# Reading a minibinder interface on aspartate 1-decarboxylase

How can a helical protein grip a patch of strands and loops where charged groups, backbone atoms and greasy side chains lie side by side? Covering a nonpolar surface is generally favorable, but a polar group stripped of water needs a new partner. This is the problem that a site on bacterial aspartate 1-decarboxylase poses for an 82-residue minibinder. All structures and binding outcomes here are computed predictions, not measurements.

Target sequence: MFIEVVKSKIHRVTVTEANLNYIGSITIDEDLLDAANLIANEKVSIVNNNNGERFETYIIKGERGSGVVCLNGAAARKAQPGDIIIVMSYAMMDFEEAKTFKPSVVFPDTATNKLI

Starting binder: GVDLAALSPEERMAYYLREIRRLYKSGADPSLAVYEAIVEKLRAAAAESPEFRNTGENIAEYIRQQPDQFFKNIDKAVERFQ

Predicted starting complex, target first:
Amino acid sequence: MFIEVVKSKIHRVTVTEANLNYIGSITIDEDLLDAANLIANEKVSIVNNNNGERFETYIIKGERGSGVVCLNGAAARKAQPGDIIIVMSYAMMDFEEAKTFKPSVVFPDTATNKLI
Amino acid sequence: GVDLAALSPEERMAYYLREIRRLYKSGADPSLAVYEAIVEKLRAAAAESPEFRNTGENIAEYIRQQPDQFFKNIDKAVERFQ
Repeated sequence: MFIEVVKSKIHRVTVTEANLNYIGSITIDEDLLDAANLIANEKVSIVNNNNGERFETYIIKGERGSGVVCLNGAAARKAQPGDIIIVMSYAMMDFEEAKTFKPSVVFPDTATNKLI
Repeated sequence: GVDLAALSPEERMAYYLREIRRLYKSGADPSLAVYEAIVEKLRAAAAESPEFRNTGENIAEYIRQQPDQFFKNIDKAVERFQ
């Protein structure tokens, strides 16, 4: 039996920029992507702790070491700079495999979005 | 010793992070309740700083949920918040 489980999570980062003039996406510092086992074009679910919005978008690589977390296009209507968000991705796997699977979870320095 | 009342919230957060490192390097098991007490003090100190409140929550959750990974990086963590 296949189930969908959390594969990756970036827990509490600060939105650094919201830009309406681009295709809907989220730009994330590549250091965070690497640590959370996330890649460009991967679909992610986002929760905004400040306003309760929940939405989905896809990843664009951000400059490594910059701390960038930028919501682009329609996603930018769901957040503003300074909001605290959680970014998650999911994988399908067999139920028995899922019992021992460990997600890649990152707890950054929320003040800078850099790895602790 | 250290006069904690003379330190800013940020300095107290950094102090408790160094205490966590000292305890870990002394051989204490990270699952012990003594870590929980110091981590709670770290969280409480960070909560007094609007800039670092969420960082303190993340450090506390990181230690609780992924102690092995956190302690692999403890020197880098301490250096970041000196």

Every mutation is made in the binder. Each variant is built on the running best, initially the starting design, and compared with it.

## 1. Position 69

Problem: What does lysine in place of Gln69, on helix 4, do?

Solution: Predicted affinity is about the same, so the running best stays. Glutamine has no steady target contact. Lysine forms salt bridges with the target's Glu30 and Asp34, but in a different binding pose, and repulsion from the target's nearby Arg64 may offset the gain.

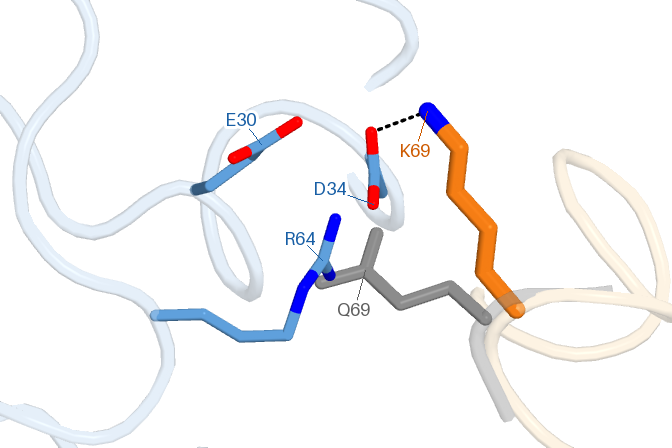
Lysine (orange) in place of Gln69 (gray) near target Glu30, Asp34 and Arg64 (blue), with the old binder laid onto the new pose. These views use one predicted model apiece and draw its polar contacts as dashes; only those that persist from model to model count as bonds in the text.

## 2. Position 58

Problem: How does leucine in place of Asn58, on helix 3, fare?

Solution: It ranks far lower, with no reliable placement on the target. Asparagine hydrogen-bonds to the target backbone at His11, Arg12 and Pro108, and also to Arg12 and Thr110, while resting against Phe107. Leucine is similar in size, but its side chain cannot hydrogen-bond, which probably explains the drop.

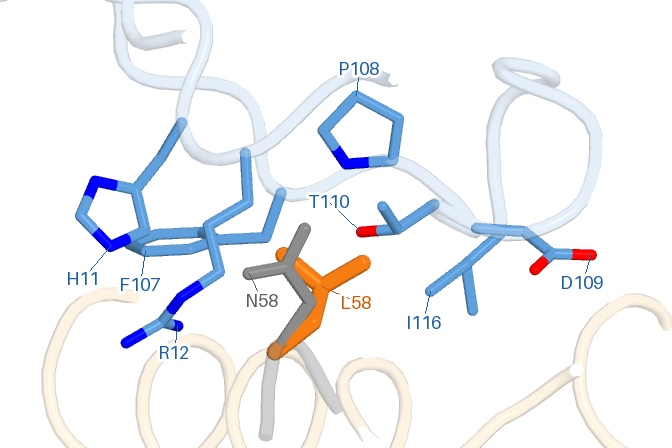
Leucine in place of Asn58, overlaid on the earlier pose near target His11, Arg12, Phe107, Pro108 and Thr110.

## 3. Position 51

Problem: What follows from methionine in place of Glu51, on helix 3?

Solution: Predicted affinity is much lower, and the pose becomes uncertain. Glutamate only grazes the target's Ala111, so the contacts do not explain the loss.

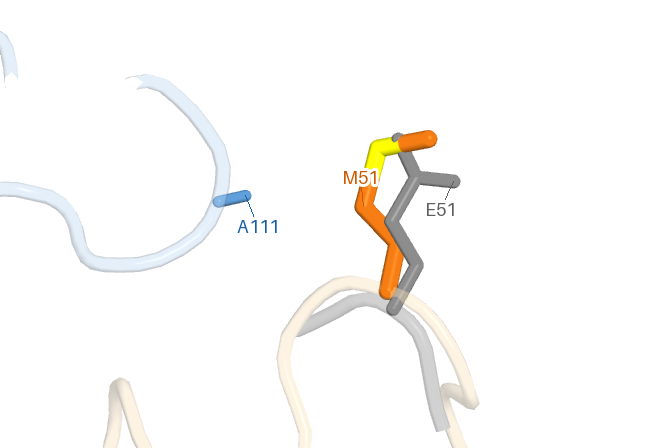
Methionine in place of Glu51, overlaid on the earlier pose beside target Ala111.

## 4. Positions 69 and 77

Problem: What if helix 4 carries lysine in place of Gln69 and leucine in place of Ala77?

Solution: The pair is predicted to impair binding severely, leaving no dependable pose. Alanine lightly brushes the target's Ile116. Since the lysine alone changes the ranking little, crowding by the larger leucine is a plausible cause, though leucine is not tested alone.

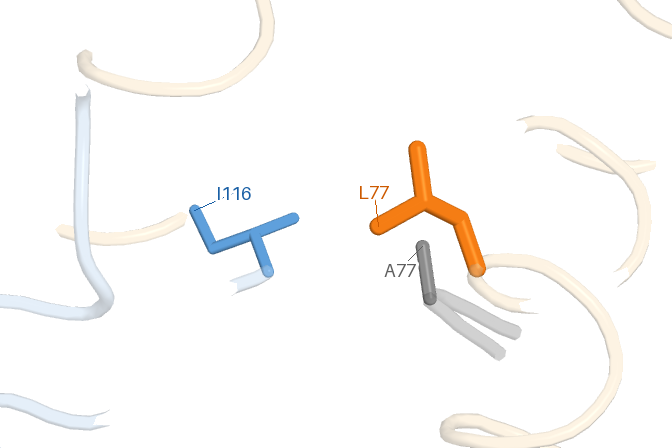
Leucine in place of Ala77, beside target Ile116.

## 5. Positions 54 and 66

Problem: How does the binder respond to leucine in place of both Asn54, on helix 3, and Gln66, in the following loop?

Solution: It ranks much lower and cannot be placed with confidence. Asn54 lies against the target's Ile84 and Thr110, while Gln66 contacts target Phe107 and hydrogen-bonds to the backbone of Val105. Losing that bond may matter, but either mutation could be responsible.

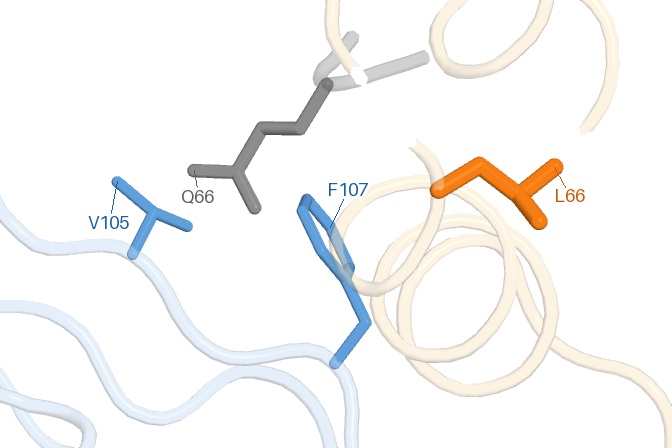
Leucine in place of Gln66, overlaid on the earlier pose near target Val105 and Phe107.

## 6. Positions 80 and 81

Problem: What comes of lysine in place of Arg80 and leucine in place of Phe81, at the end of helix 4?

Solution: Together they are expected to reduce affinity sharply, and no clear pose emerges. Arg80 leans on the target's Lys114 and hydrogen-bonds to its Leu115 backbone, while Phe81 covers target Asp109. Keeping the charge and the nonpolar character is apparently insufficient, so shape may count.

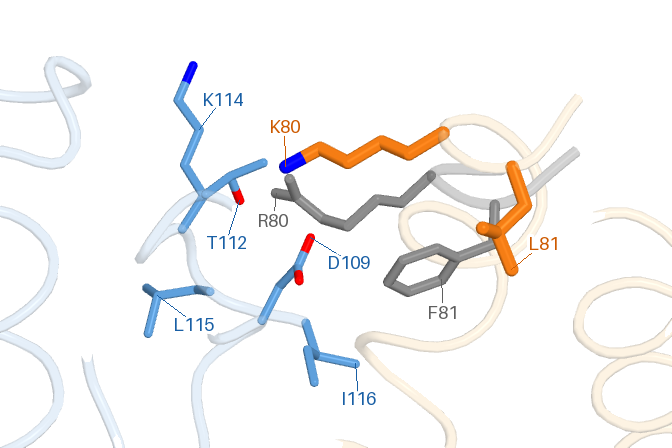
Lysine in place of Arg80 and leucine in place of Phe81, overlaid on the earlier pose near target Asp109, Lys114 and Leu115.

## 7. Position 62

Problem: Where does threonine in place of Tyr62, on helix 3, rank?

Solution: It ranks far lower, with its position on the target unresolved. Tyrosine sits against the target's Phe107 and Ile116. Lost packing may contribute in this design, as may threonine's branching close to the backbone, which suits helices poorly.

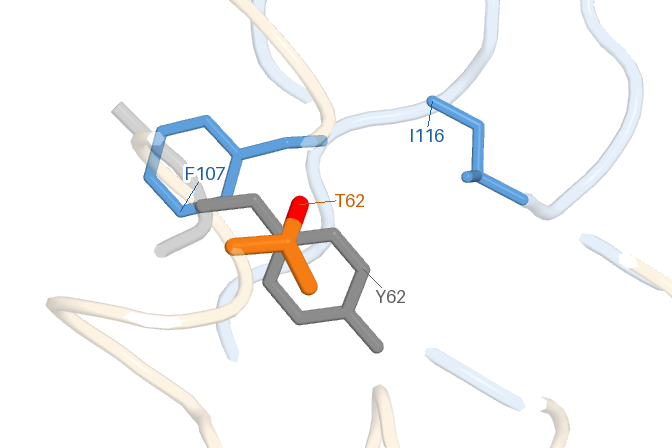
Threonine in place of Tyr62, near target Phe107 and Ile116.

## 8. Position 66

Problem: What is the effect of tyrosine in place of the loop residue Gln66?

Solution: Predicted affinity is far lower, and the pose is unreliable. A rigid ring probably cannot reproduce glutamine's hydrogen bond to the target's Val105 backbone while fitting beside Phe107.

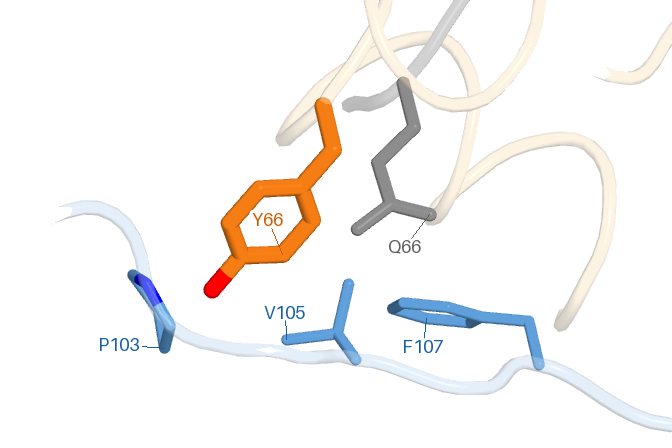
Tyrosine in place of Gln66, near target Pro103, Val105 and Phe107.

## 9. Positions 66 and 81

Problem: What about arginine in place of Gln66 with tyrosine in place of Phe81?

Solution: This variant is predicted to impair binding greatly and has no settled pose. Arginine may be too long for glutamine's bond to target Val105, and tyrosine adds a hydroxyl to the ring that meets target Asp109. Their effects cannot be separated.

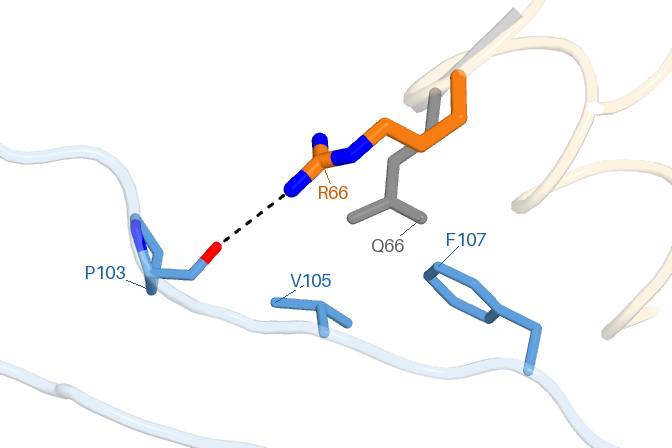
Arginine in place of Gln66, near target Pro103, Val105 and Phe107.

## 10. Position 65

Problem: How does tyrosine in place of Gln65, on helix 3, compare?

Solution: It ranks much lower, with no trustworthy pose. Glutamine rests on the target's Phe107. Aromatic rings can pair well, but there may be no room for another at this angle.

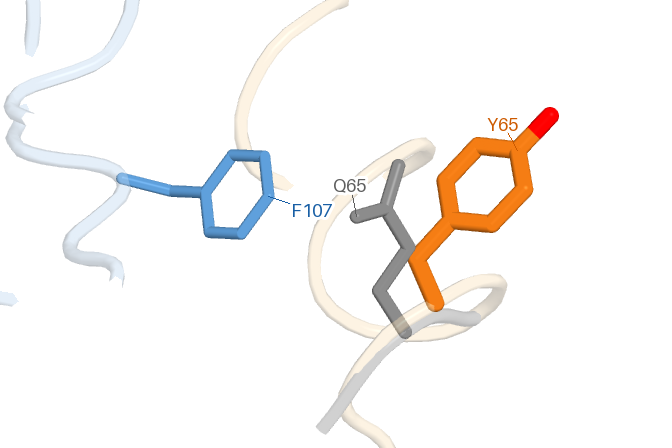
Tyrosine in place of Gln65, beside target Phe107.

## 11. Positions 10 and 52

Problem: What happens with arginine in place of Glu10, on helix 1, and leucine in place of Phe52, on helix 3?

Solution: Predicted affinity is higher, and this variant becomes the running best. Glutamate has no steady target partner, whereas arginine forms a salt bridge with the target's Asp109. Leucine touches target Ala111 more lightly than phenylalanine does.

Elsewhere, binder Thr55 gains hydrogen bonding to target Thr110, while binder Asn58 loses its bond there, and some packing against the target's Arg12 and Lys114 goes. The new charge pair is an appealing explanation, but neither mutation is tested alone.

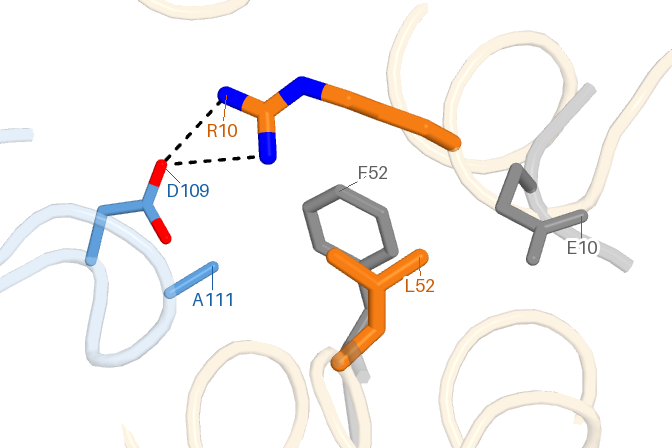
Leucine in place of Phe52 and arginine in place of Glu10, with target Asp109 and Ala111.

## 12. Position 61

Problem: What does arginine in place of Glu61, on helix 3, do?

Solution: It is expected to reduce affinity greatly, and the pose is no longer well defined. In the running best, glutamate lies against the target's Phe107. In the starting design it also pairs with target Arg12, so a positive charge here may be repelled.

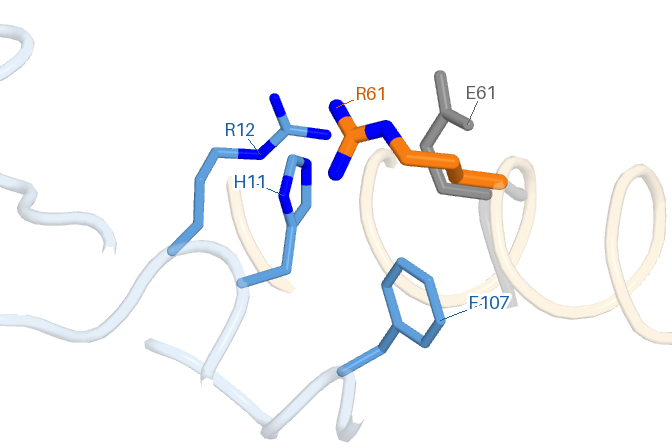
Arginine in place of Glu61, overlaid on the earlier pose near target His11, Arg12 and Phe107.

## 13. Position 61

Problem: How does isoleucine in place of Glu61 fare?

Solution: The ranking is essentially unchanged, and glutamate stays. Isoleucine keeps the contact with target Phe107, although binder Gln65 loses its own and binder Asn58 loses a hydrogen bond to target Arg12. A negative charge thus seems dispensable here.

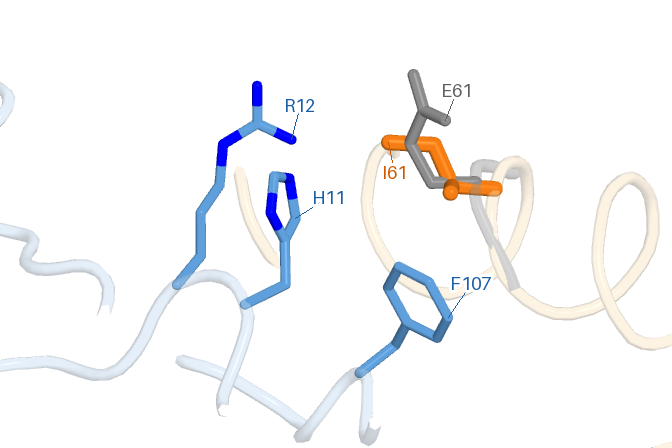
Isoleucine in place of Glu61, near target His11, Arg12 and Phe107.

## 14. Position 80

Problem: What follows from tyrosine in place of Arg80, on helix 4?

Solution: The mutation is predicted to improve binding and joins the running best. Where arginine only rests against the target's Leu115, tyrosine hydrogen-bonds to its Asp109 and Thr112 and nestles against Asp109, Lys114 and Ile116. A ring tipped with a hydroxyl appears to suit this partly polar, partly greasy loop.

Binder Phe81 also reaches target Ile116, and hydrogen bonding to target Thr110 shifts from binder Thr55 back to Asn58. Binder Asn54 loses contact with target Ile84.

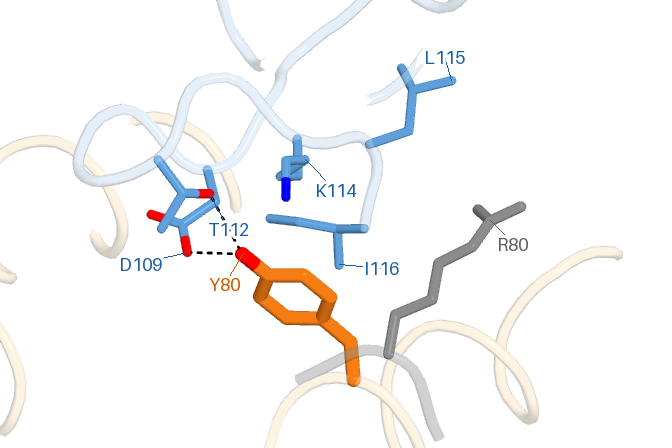
Tyrosine in place of Arg80, among target Asp109, Thr112, Lys114, Leu115 and Ile116.

## 15. Position 76

Problem: Where does methionine in place of Lys76, on helix 4, rank?

Solution: It ranks far lower. Lysine lies against the target's Ile116, whereas methionine finds no lasting contact. Binder Tyr80 also leaves Ile116, and binder Asn58 and Gln66 lose hydrogen bonds to the target backbone at Arg12 and Val105, respectively. The disturbance seems to spread across the interface.

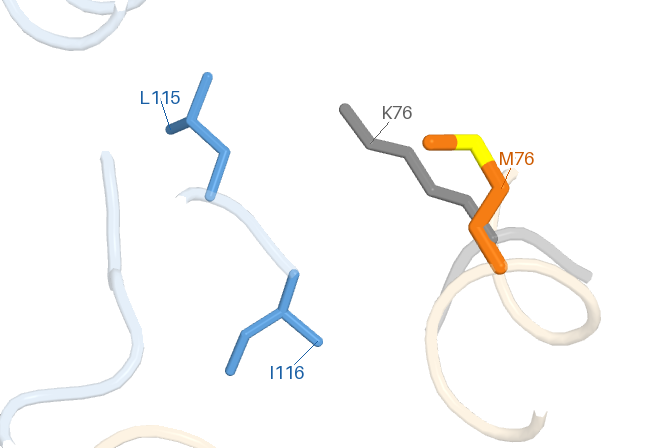
Methionine in place of Lys76, near target Leu115 and Ile116.

## 16. Position 58

Problem: What is the effect of tyrosine in place of Asn58?

Solution: Predicted affinity is much lower, with no convincing pose. Tyrosine can hydrogen-bond, but like leucine it lacks the compact amide that links the target's His11, Arg12, Pro108 and Thr110. Both size and bonding geometry probably matter.

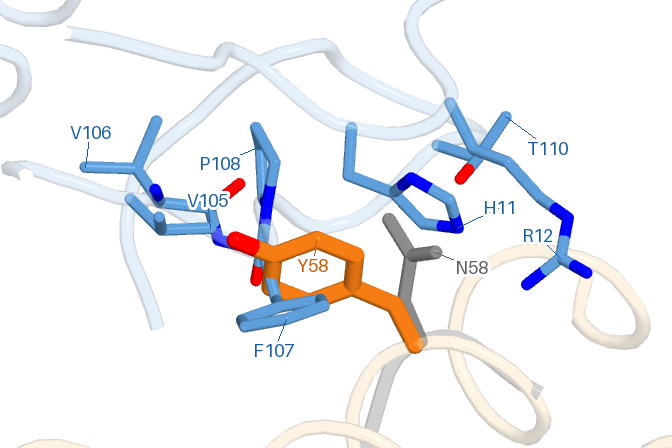
Tyrosine in place of Asn58, overlaid on the earlier pose near target His11, Arg12, Phe107, Pro108 and Thr110.

## 17. Position 62

Problem: How does tryptophan in place of Tyr62 compare?

Solution: It ranks about level and is not kept. Tyrosine here touches the target's Phe107, and tryptophan reaches Ile116 as well. That gain may be cancelled as binder Gln66 loses its bond to target Val105 and binder Asn54 parts from target Arg12.

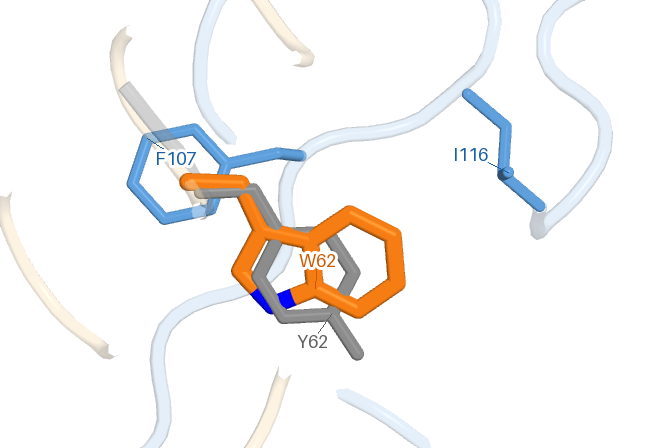
Tryptophan in place of Tyr62, near target Phe107 and Ile116.

## 18. Position 62

Problem: What comes of alanine in place of Tyr62?

Solution: Predicted affinity hardly moves, and tyrosine stays. Even alanine contacts the target's Phe107, so a large ring seems unnecessary in this design. Threonine's poor showing may therefore reflect its branched shape, or the earlier design it is tested in, more than its small size.

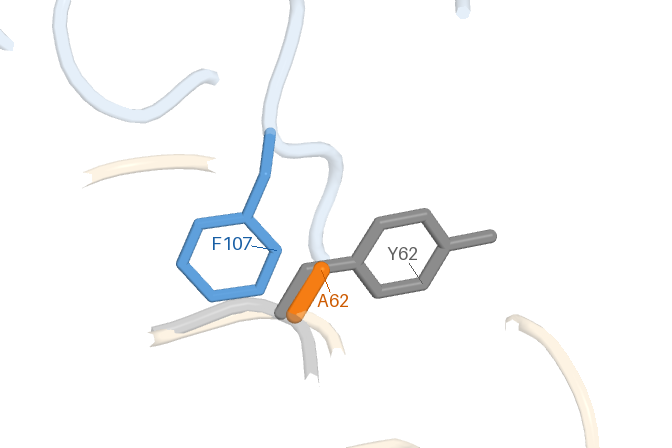
Alanine in place of Tyr62, beside target Phe107.

## 19. Position 69

Problem: What does lysine in place of Gln69 do in the present running best?

Solution: It is expected to enhance affinity and is kept. Glutamine has no steady partner and lysine merely skims the target's Val105, so the contacts do not account for the gain. The same mutation is neutral in variant 1, which suggests that its effect depends on the rest of the binder.

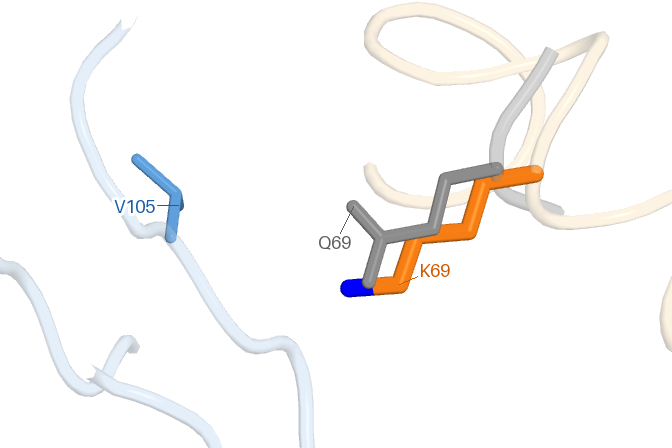
Lysine in place of Gln69, near target Val105.

## What this target wants from a binder

Variant 19 is the overall best, carrying Arg10, Leu52, Lys69 and Tyr80. It ranks far higher than the start, and its interface is predicted with confidence.

Final binder: GVDLAALSPRERMAYYLREIRRLYKSGADPSLAVYEAIVEKLRAAAAESPELRNTGENIAEYIRQQPDKFFKNIDKAVEYFQ

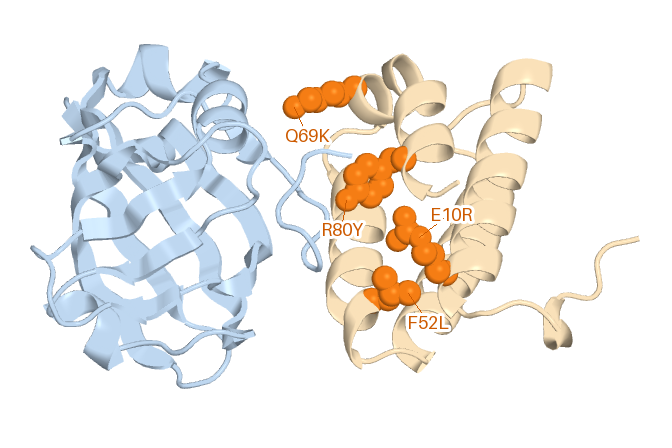
The final complex, with the target pale blue, the binder pale orange and the side chains that differ from the start as orange spheres.

The predictions favor compact polar side chains along the target's backbone. Binder Asn58 ties the strand at His11 and Arg12 to the loop at Pro108 and Thr110. Binder Thr55 hydrogen-bonds to target Asp109 and the adjoining backbone, and binder Gln66 to the backbone of target Val105. Binder Asn54 adds packing against the target's Arg12, Ile84 and Thr110.

Around these bonds, binder positions 61, 62 and 65 cover the target's Phe107, while Ile59, Tyr80 and Phe81 cover its Ile116. Position 80 favors tyrosine, which can both pack and hydrogen-bond. In the designs tested, position 61 accepts glutamate or isoleucine, and position 62 accepts tyrosine, tryptophan or alanine. Arg10 and Leu52 are favored as a pair, and Lys69 once that pair and Tyr80 are present.

The predictions disfavor leucine or tyrosine at binder position 58, arginine at 61, threonine at 62, tyrosine at 65 or 66, and methionine in place of Glu51 or Lys76. On this site, extra bulk or greasiness appears to be a poor trade for a well-placed polar side chain.